# Shaping a nanobody against a cyclophilin-like domain

The surface covered by this nanobody lay across several strands, their neighboring loops and a short helical stretch of a cyclophilin TM1367-like domain-containing protein from the TACK group of archaea. It mixed aromatic and aliphatic side chains with acidic ones.

Target sequence: MKRLRVYTKATGFVEIELLYDRNPKTVNAVLRVLPIESMALRWGDEVYFEVPVYIEKENAQEIVEKGDVAYWDTGHCICIFFGPTPATMRDEIRAAEPVNVFGRVIGDPEVFRRVRSGDKIRLELVRS

Starting nanobody: EVQLVESGGGLVQAGGSLRLSCVASGITFSDIANAWYRQPPGNERDWVATIMKGYTDYADSVKGRFTVSRDNAKNTLYLQMNSLEPEDTATYYCWDFANKIWGQGTLVTVSS

Here is the predicted structure of the unmutated complex.
């Protein structure tokens, strides 16, 4: 089973399991462009960063789960959710627009609270 | 030419207010993120505030004192800064995510 890992100075390496069932085209598109180096941006309890992926909404959803990793087509970004965003109402975690969830953080997604806008971020494939 | 131009900076006493403007030319602001950053003297650029689709977010150090807004009809991003403190002294930059461009900055100096 393939895994990704994301690295920032603030978090160290954090592994991500791939969710092929939900958005398989999105998974494949991300895999084709690894490794990715980018700049992290914060939006409430979300970290997002631009990626060279140019696909449309697939099985997109607005309400996501803590630890979900998704692709936002409008901004060409990968998003990592770890809590409420500025779009959130009540106890939900809500993206600003529907996003293609393609992965889930392995471990405690609260570590991403340490990430600040402007931090360097790297995404890469973990082999066997 | 594509550019962002900030204005409204200057010298202000602590407790005062300023309103910064950032006018885009050669592009239009969209529903995607626009942000304000600031660079204190001798330091790196720090995030201040973001607006995306009418939702706003703020750094903890400015929350409750600063308000970001956007007027797409005027192609202008605003930052209302109230209750200014000497620690707010910085060059303030406008950022447009859609086109990946920065403004040239406007200096804010807060004296006590």
């Amino acid at each position: 089973m393939k895994r990704l890992r994301v690295y920032t100075k603030a978090t160290g390496f954090v592994e991500i399991e791939l969710l092929y069932d939900r958005n398989p085209k999105t998974v494949n598109a991300v895999l084709r462009v690894l490794p990715i180096e980018s700049m992290a941006l914060r939006w409430g309890d979300e970290v997002y960063f631009e990626v060279p992926v140019y696909i449309e909404k697939e099985n997109a959803q607005e309400i996501v789960e803590k630890g979900d990793v998704a692709y936002w087509d409008t901004g060409h970004c990968i998003c990592i959710f770890f809590g409420p965003t500025p779009a959130t109402m009540r106890d939900e975690i809500r993206a600003a627009e529907p996003v293609n969830v393609f992965g889930r953080v392995i471990g405690d997604p609260e570590v991403f609270r340490r990430v600040r806008s402007g931090d360097k971020i790297r995404l890469e494939l973990v082999r066997s | 030419e594509v550019q962002l131009v900030e204005s409204g900076g200057g010298l202000v006493q602590a407790g005062g207010s300023l309103r910064l403007s950032c006018v885009a030319s050669g592009i239009t602001f969209s529903d995607i993120a626009n942000a304000w950053y600031r660079q204190p003297p001798g330091n790196e650029r720090d995030w201040v505030a973001t607006i995306m689709k009418g939702y706003t977010d703020y750094a903890d150090s400015v929350k409750g004192r600063f308000t970001v807004s956007r007027d797409n009809a005027k192609n202008t991003l605003y930052l209302q800064m109230n209750s200014l403190e000497p620690e707010d002294t910085a060059t303030y930059y406008c950022w447009d995510f859609a086109n990946k461009i920065w403004g040239q900055g406007t200096l804010v100096t807060v004296s006590s």

All structures and effects came from comparing computer predictions of the complex, and none was measured. Residues are numbered sequentially along each chain, without an antibody numbering scheme.

At the start, the binder's CDR2 loop covered target Trp43, Trp72, Pro86 and Ala87, while CDR3 reached target Leu41, Glu50, Gly75 and Cys77. Each candidate made one or more swaps in the working design, meaning the best binder so far.

## The surface around target Trp43, Trp72 and Cys77

The first candidate changed phenylalanine 97 to serine in CDR3, removing a ring that rested against target Leu41, Gly75 and Cys77. The swap was predicted to weaken binding. No reliable binding arrangement emerged, probably because a small polar side chain could not cover this nonpolar patch.

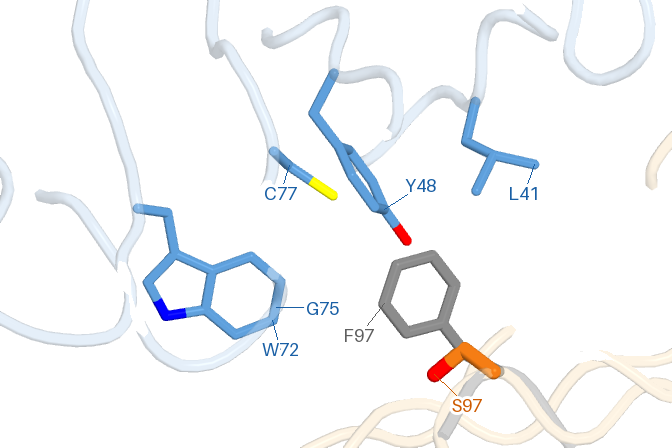
Phenylalanine 97 to serine, with the old side chain gray, the new one orange, and target residues including Leu41, Gly75 and Cys77 blue. Each close-up shows one of several predicted models, with close polar atoms joined by dashes; the discussion ignores those that don't recur across predictions.

The next candidate combined methionine 52 to isoleucine in CDR2 with phenylalanine 97 to leucine and alanine 98 to leucine in CDR3. Met52 had touched target Trp43 and Trp72, Phe97 covered the patch just described, and Ala98 had no regular partner. This candidate was predicted to bind better and became the working design. Ile52 kept both tryptophans, Leu97 met target Trp72 and Cys77, and Leu98 grazed target Thr74 and His76. Binder Thr50 and Trp95 also gained contact with target Trp43 and Leu41, respectively. Branched aliphatic side chains may have seated the loops more closely, though no single swap could be credited.

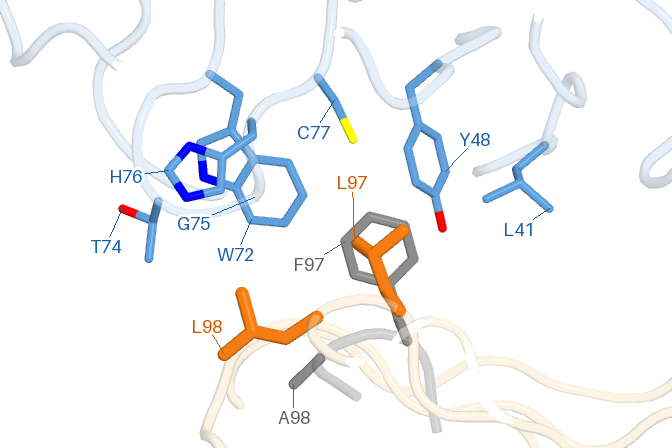
Phenylalanine 97 to leucine and alanine 98 to leucine, with target Trp72, Thr74, His76 and Cys77.

Isoleucine 52 to lysine was paired with aspartate 57 to threonine, also in CDR2. Ile52 lay against both target tryptophans, while Asp57 touched target Trp43 and Pro86 and hydrogen-bonded to the backbone of target Gly44. The pair was predicted to destabilize the complex severely. The binder could not be placed reliably, perhaps because of a buried charge, a lost hydrogen bond, or both.

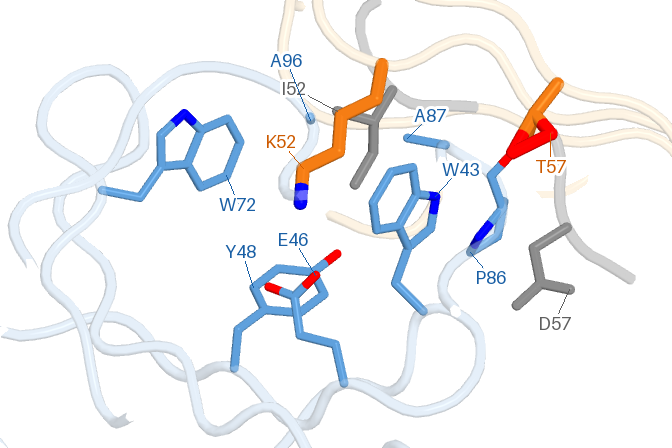
Isoleucine 52 to lysine and aspartate 57 to threonine, with target Trp43, Trp72 and Pro86.

Another CDR2 candidate changed threonine 50 to glutamine and isoleucine 52 to valine. Both old residues touched target Trp43, and Ile52 also reached target Trp72. It was predicted to bind worse. Gln50 kept the Trp43 contact and hydrogen-bonded to target Tyr48 and the backbone of target Arg42, while binder Lys53 gained target Ala96. Val52, however, no longer reached Trp72, suggesting that the new polar bonds did not repay the lost nonpolar contact.

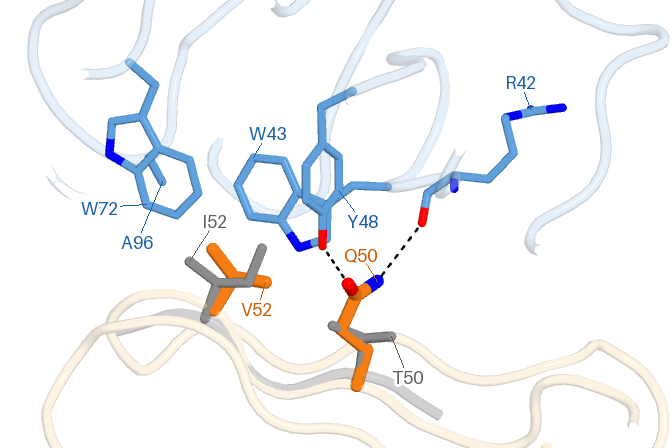
Threonine 50 to glutamine and isoleucine 52 to valine, with target Arg42, Trp43, Tyr48 and Trp72.

Isoleucine 32 to phenylalanine in CDR1 came with leucine 97 to methionine and lysine 100 to proline in CDR3. Ile32 had touched target Trp72 and Thr74, Leu97 met target Trp72 and Cys77, and Lys100 formed a salt bridge with target Glu50. Together the swaps were predicted to weaken binding greatly. No dependable structure was available to show why, but proline cannot form that salt bridge and may also have distorted the loop.

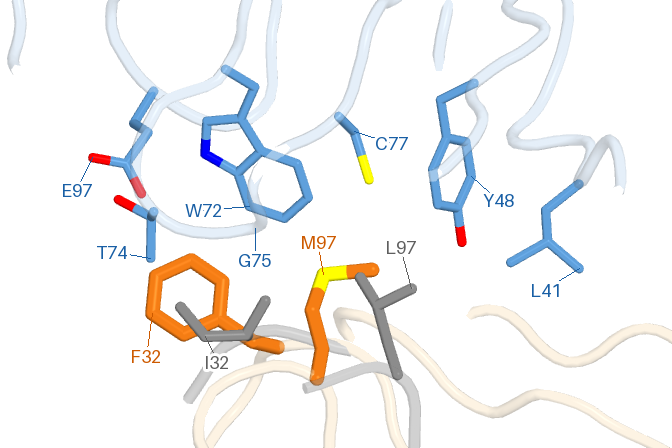
Isoleucine 32 to phenylalanine and leucine 97 to methionine, with target Trp72, Thr74 and Cys77.

Alanine 33 to isoleucine enlarged a CDR1 residue that only brushed target Tyr48. The swap was predicted to leave binding essentially unchanged and was not kept. Ile33 reached target Trp72, but binder Leu97 lost target Trp72 and Cys77, so the gain and loss may have cancelled.

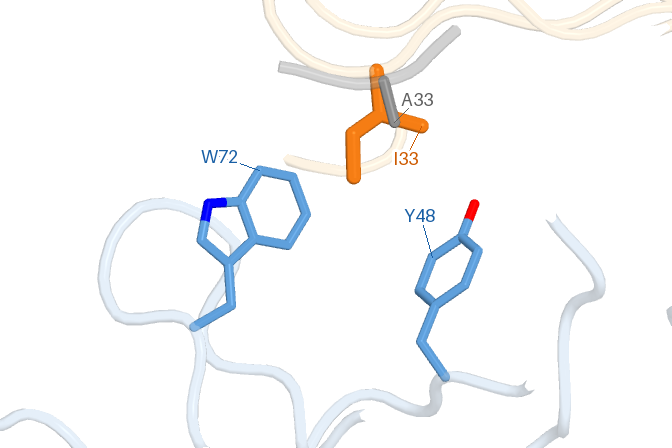
Alanine 33 to isoleucine, with target Tyr48 and Trp72.

Isoleucine 52 to tryptophan and leucine 97 to methionine altered residues that shared target Trp72 and also touched target Trp43 and Cys77, respectively. This candidate was predicted to bind far worse. Its position on the target was uncertain. Crowding by the large new ring was plausible, although the pairing left methionine's part unresolved.

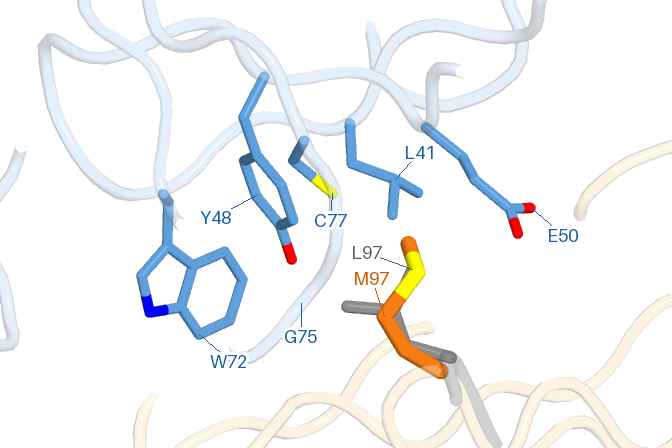
Leucine 97 to methionine, with target Leu41, Trp72 and Cys77.

## The target's Pro86 loop and Gly75 edge

Tyrosine 55 to leucine replaced a CDR2 ring lying against target Trp43, Pro86, Ala87 and Ala96. The swap was predicted to stabilize the complex and joined the working design. Leu55 kept all those partners except Ala96, and binder Ile32 lost target Trp72. The contacts alone did not explain the gain, but this largely nonpolar site may have disfavored tyrosine's hydroxyl group.

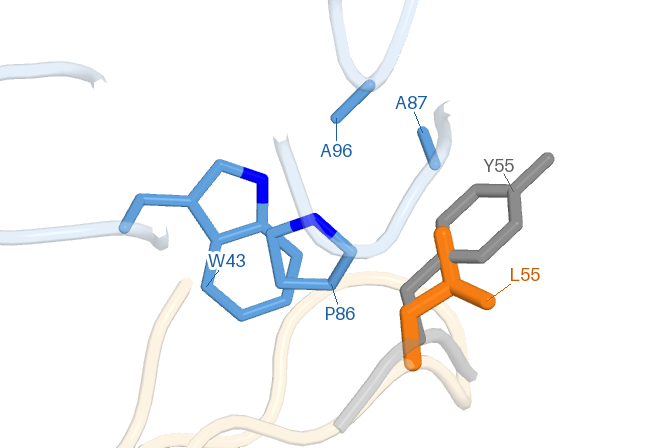
Tyrosine 55 to leucine, with target Trp43, Pro86, Ala87 and Ala96.

Phenylalanine 29 to leucine and aspartate 31 to serine, at CDR1 positions without persistent target contacts, accompanied leucine 55 to tyrosine. Leu55 had touched target Trp43, Pro86 and Ala87. The combination was predicted to weaken binding sharply. The new CDR1 residues stayed unengaged, and Tyr55 regained target Ala96. Binder Ile32 and Lys53 settled against target Trp72 and Glu97, while binder Trp95 and Leu97 lost target Leu41 and Cys77. Restoring tyrosine probably contributed, and the CDR1 swaps may have acted indirectly through loop shape.

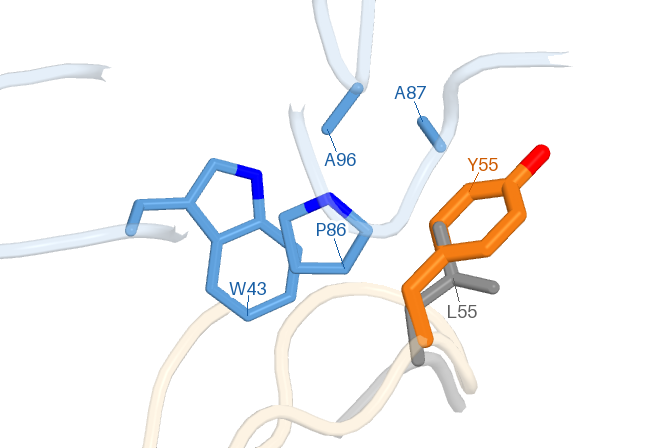
Leucine 55 to tyrosine, with target Trp43, Pro86, Ala87 and Ala96.

Aspartate 57 to phenylalanine was tried with leucine 98 to arginine. Asp57 bonded to the backbone of target Gly44, and Leu98 by now rested on target Gly75. The candidate was predicted to bind much worse. Phe57 spread over target Trp43, Pro86, Ala87 and Ala96 without the hydrogen bond, and Arg98 only skimmed target Glu50. The binder shifted, gaining a salt bridge from its framework Glu44 to target Arg116 but pulling its Thr50 and Ile52 off target Trp43. The new contacts apparently could not make up for unseating CDR2.

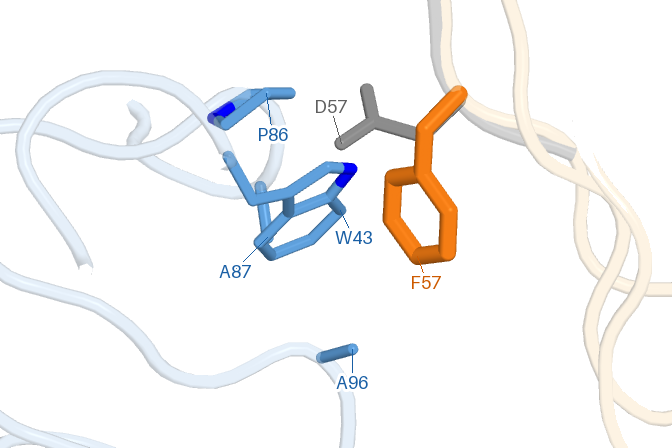
Aspartate 57 to phenylalanine, with target Trp43, Pro86, Ala87 and Ala96, and the old binder superimposed on the new pose.

The following candidate changed isoleucine 52 to leucine, leucine 55 to tyrosine and leucine 98 to proline. On the target, Ile52 had touched both tryptophans, Leu55 had met Trp43, Pro86 and Ala87, and Leu98 had covered Gly75. These swaps were predicted to destabilize the complex greatly. Leu52 and Tyr55 kept the same partners, but Pro98 made no lasting contact and binder Thr50 lost target Trp43. The returning hydroxyl and proline's backbone constraint were both possible causes.

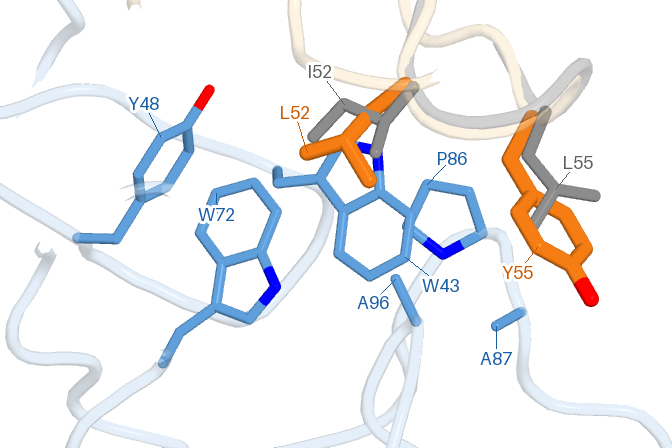
Isoleucine 52 to leucine and leucine 55 to tyrosine, with target Trp43, Trp72, Pro86 and Ala87.

Threonine 50 to valine, tryptophan 95 to arginine and leucine 98 to threonine came together. Thr50 had touched target Trp43, Trp95 in CDR3 lay on target Met39 and Leu41, and Leu98 met target Gly75. The result was predicted to bind far worse. Val50 made only glancing contacts, Arg95 formed a salt bridge with target Glu50, and Thr98 hydrogen-bonded to target Thr74 and His76. The binder moved, and despite some gains elsewhere, its Asp57 lost target Trp43 and Gly44 and its Lys53 lost a salt bridge to target Glu97. New polar bonds again seemed a poor exchange for the existing fit.

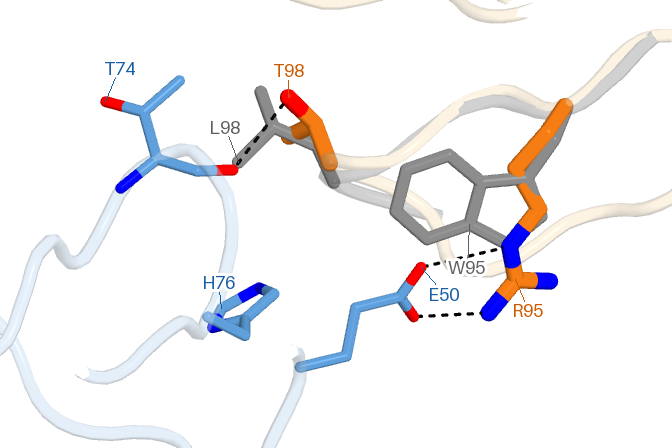
Tryptophan 95 to arginine and leucine 98 to threonine, with target Glu50, Thr74 and His76, and the old binder superimposed on the new pose.

## The target tryptophans and their neighbors

Isoleucine 52 to tryptophan was then made alone, at the contact with target Trp43 and Trp72. It was predicted to weaken binding severely. No reliable arrangement formed, probably because the ring was too bulky. This swap was therefore enough to account for the earlier result when it was paired with Met97.

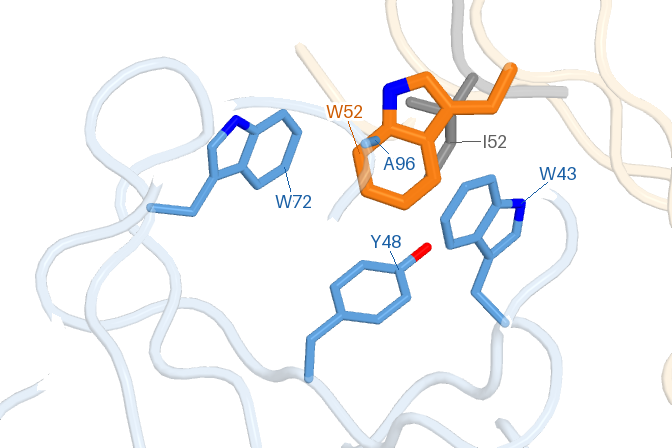
Isoleucine 52 to tryptophan, with target Trp43, Tyr48, Trp72 and Ala96.

Isoleucine 52 to tyrosine put a different ring at the position touching the same target tryptophans. This candidate was also predicted to bind far worse, and its placement was uncertain. Although lined with aromatic residues, the site seemed to lack room for another ring.

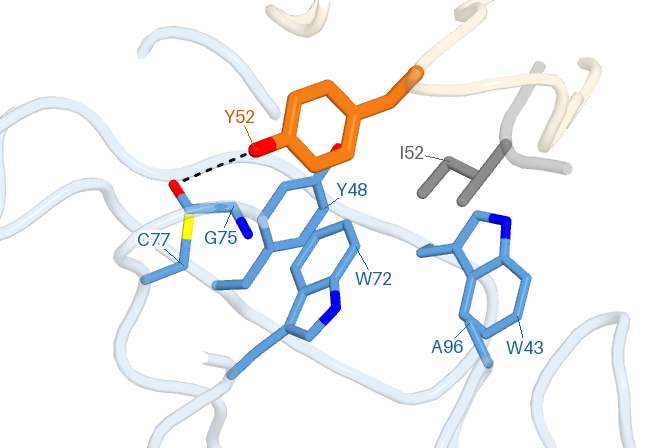
Isoleucine 52 to tyrosine, with target Trp43, Tyr48 and Trp72.

Leucine 97 to isoleucine moved the branch point of a side chain touching target Trp72 and Cys77. The swap was predicted to destabilize the complex. Ile97 merely brushed target Leu41 and Tyr48, and binder Ile52 lost target Trp72. Since these isomers are alike in size and hydrophobicity, shape was the likely cause.

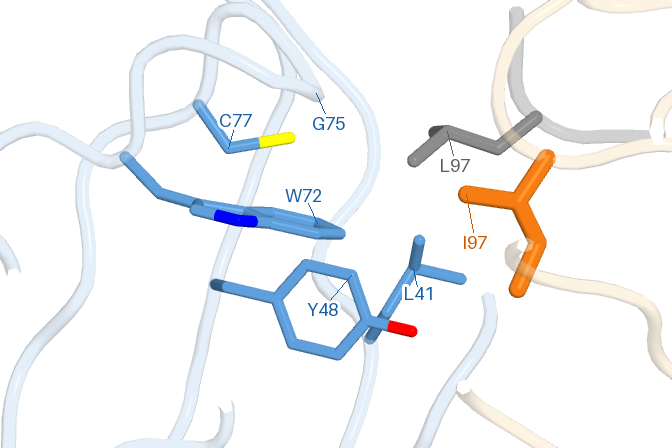
Leucine 97 to isoleucine, with target Leu41, Tyr48, Trp72 and Cys77.

Isoleucine 32 to serine was combined with leucine 55 to phenylalanine. Ile32 had rested on target Thr74, and Leu55 on target Trp43, Pro86 and Ala87. The pair was predicted to strengthen binding, and both swaps entered the working design. Phe55 kept leucine's partners and added target Ala96, Ser32 lightly touched target Trp72, Thr74 and Gly75, and binder Lys53 lost its salt bridge to target Glu97. Phenylalanine may have offered tyrosine's reach without the hydroxyl, although its effect could not be separated from serine's.

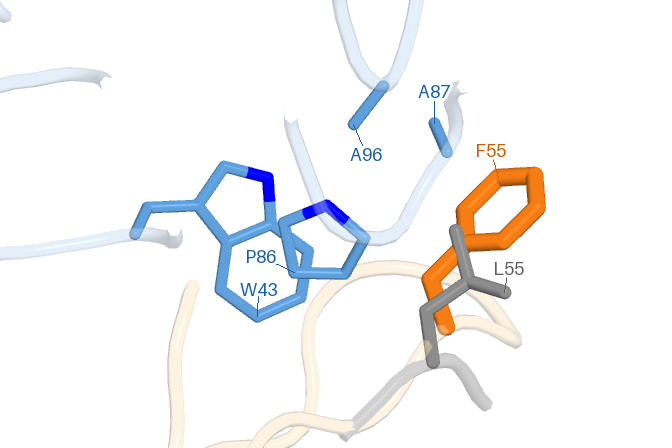
Leucine 55 to phenylalanine, with target Trp43, Pro86, Ala87 and Ala96.

Aspartate 57 to tryptophan came with leucine 98 to glutamate. Asp57 had engaged target Trp43, Gly44 and Pro86, and Leu98 had covered target Gly75. The candidate was predicted to bind much worse. Trp57 lay across target Trp43, Pro86, Ala87 and Ala96, while Glu98 found no stable partner. The binder shifted and gained framework contacts, but its Thr50, Ile52 and Phe55 all left target Trp43. As with Phe57, a ring here probably displaced its CDR2 neighbors.

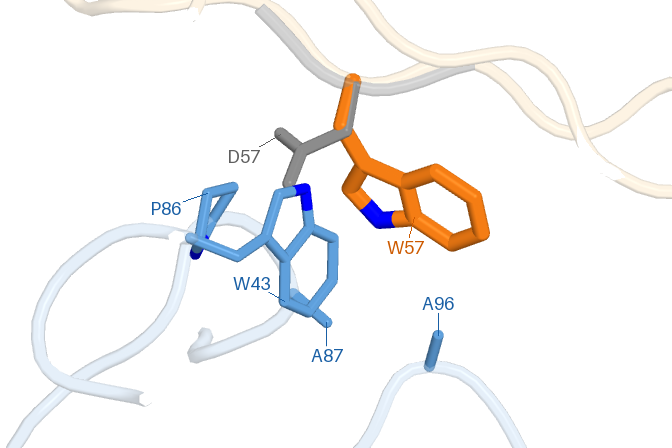
Aspartate 57 to tryptophan, with target Trp43, Pro86, Ala87 and Ala96, and the old binder superimposed on the new pose.

## The whole interface

The best design carried isoleucine 32 to serine, methionine 52 to isoleucine, tyrosine 55 to phenylalanine, phenylalanine 97 to leucine and alanine 98 to leucine. It was predicted to bind far better than the starting nanobody, with moderate confidence in the modelled interface.

Final nanobody: EVQLVESGGGLVQAGGSLRLSCVASGITFSDSANAWYRQPPGNERDWVATIIKGFTDYADSVKGRFTVSRDNAKNTLYLQMNSLEPEDTATYYCWDLLNKIWGQGTLVTVSS

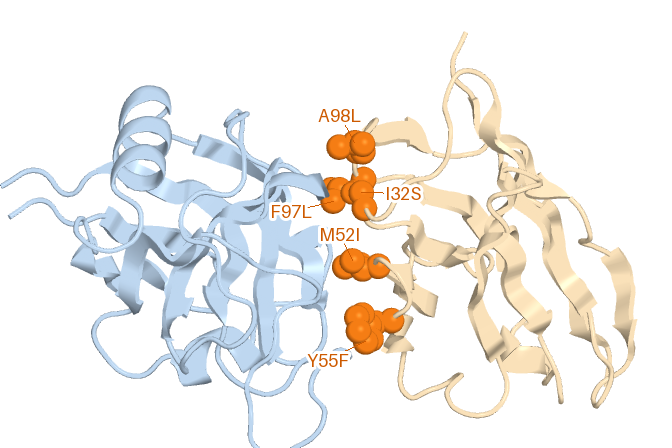
The final complex, with the target pale blue, the binder pale orange, and side chains that differ from the start as orange spheres.

The predictions favored a closely fitted, mostly nonpolar cover over target Trp43 and Trp72. In the binder's CDR2, that meant a small Thr50, a compact aliphatic Ile52, a hydrophobic residue without a hydroxyl at 55, and Asp57 bonding to the backbone of target Gly44. In CDR3, the favored arrangement placed Trp95 on target Leu41, Leu97 on target Trp72 and Cys77, and Leu98 on target Gly75, with Lys100 supplying a positive charge for target Glu50.

The predictions most clearly disfavored large rings at binder position 52 and serine or isoleucine at 97, each tested alone. Combined swaps gave less direct warnings against lysine at 52, rings at 57, proline at 98 or 100, and polar or charged replacements at 95 and 98. Extra hydrogen bonds and salt bridges brought no net predicted gain when the nonpolar fit was disturbed along with them.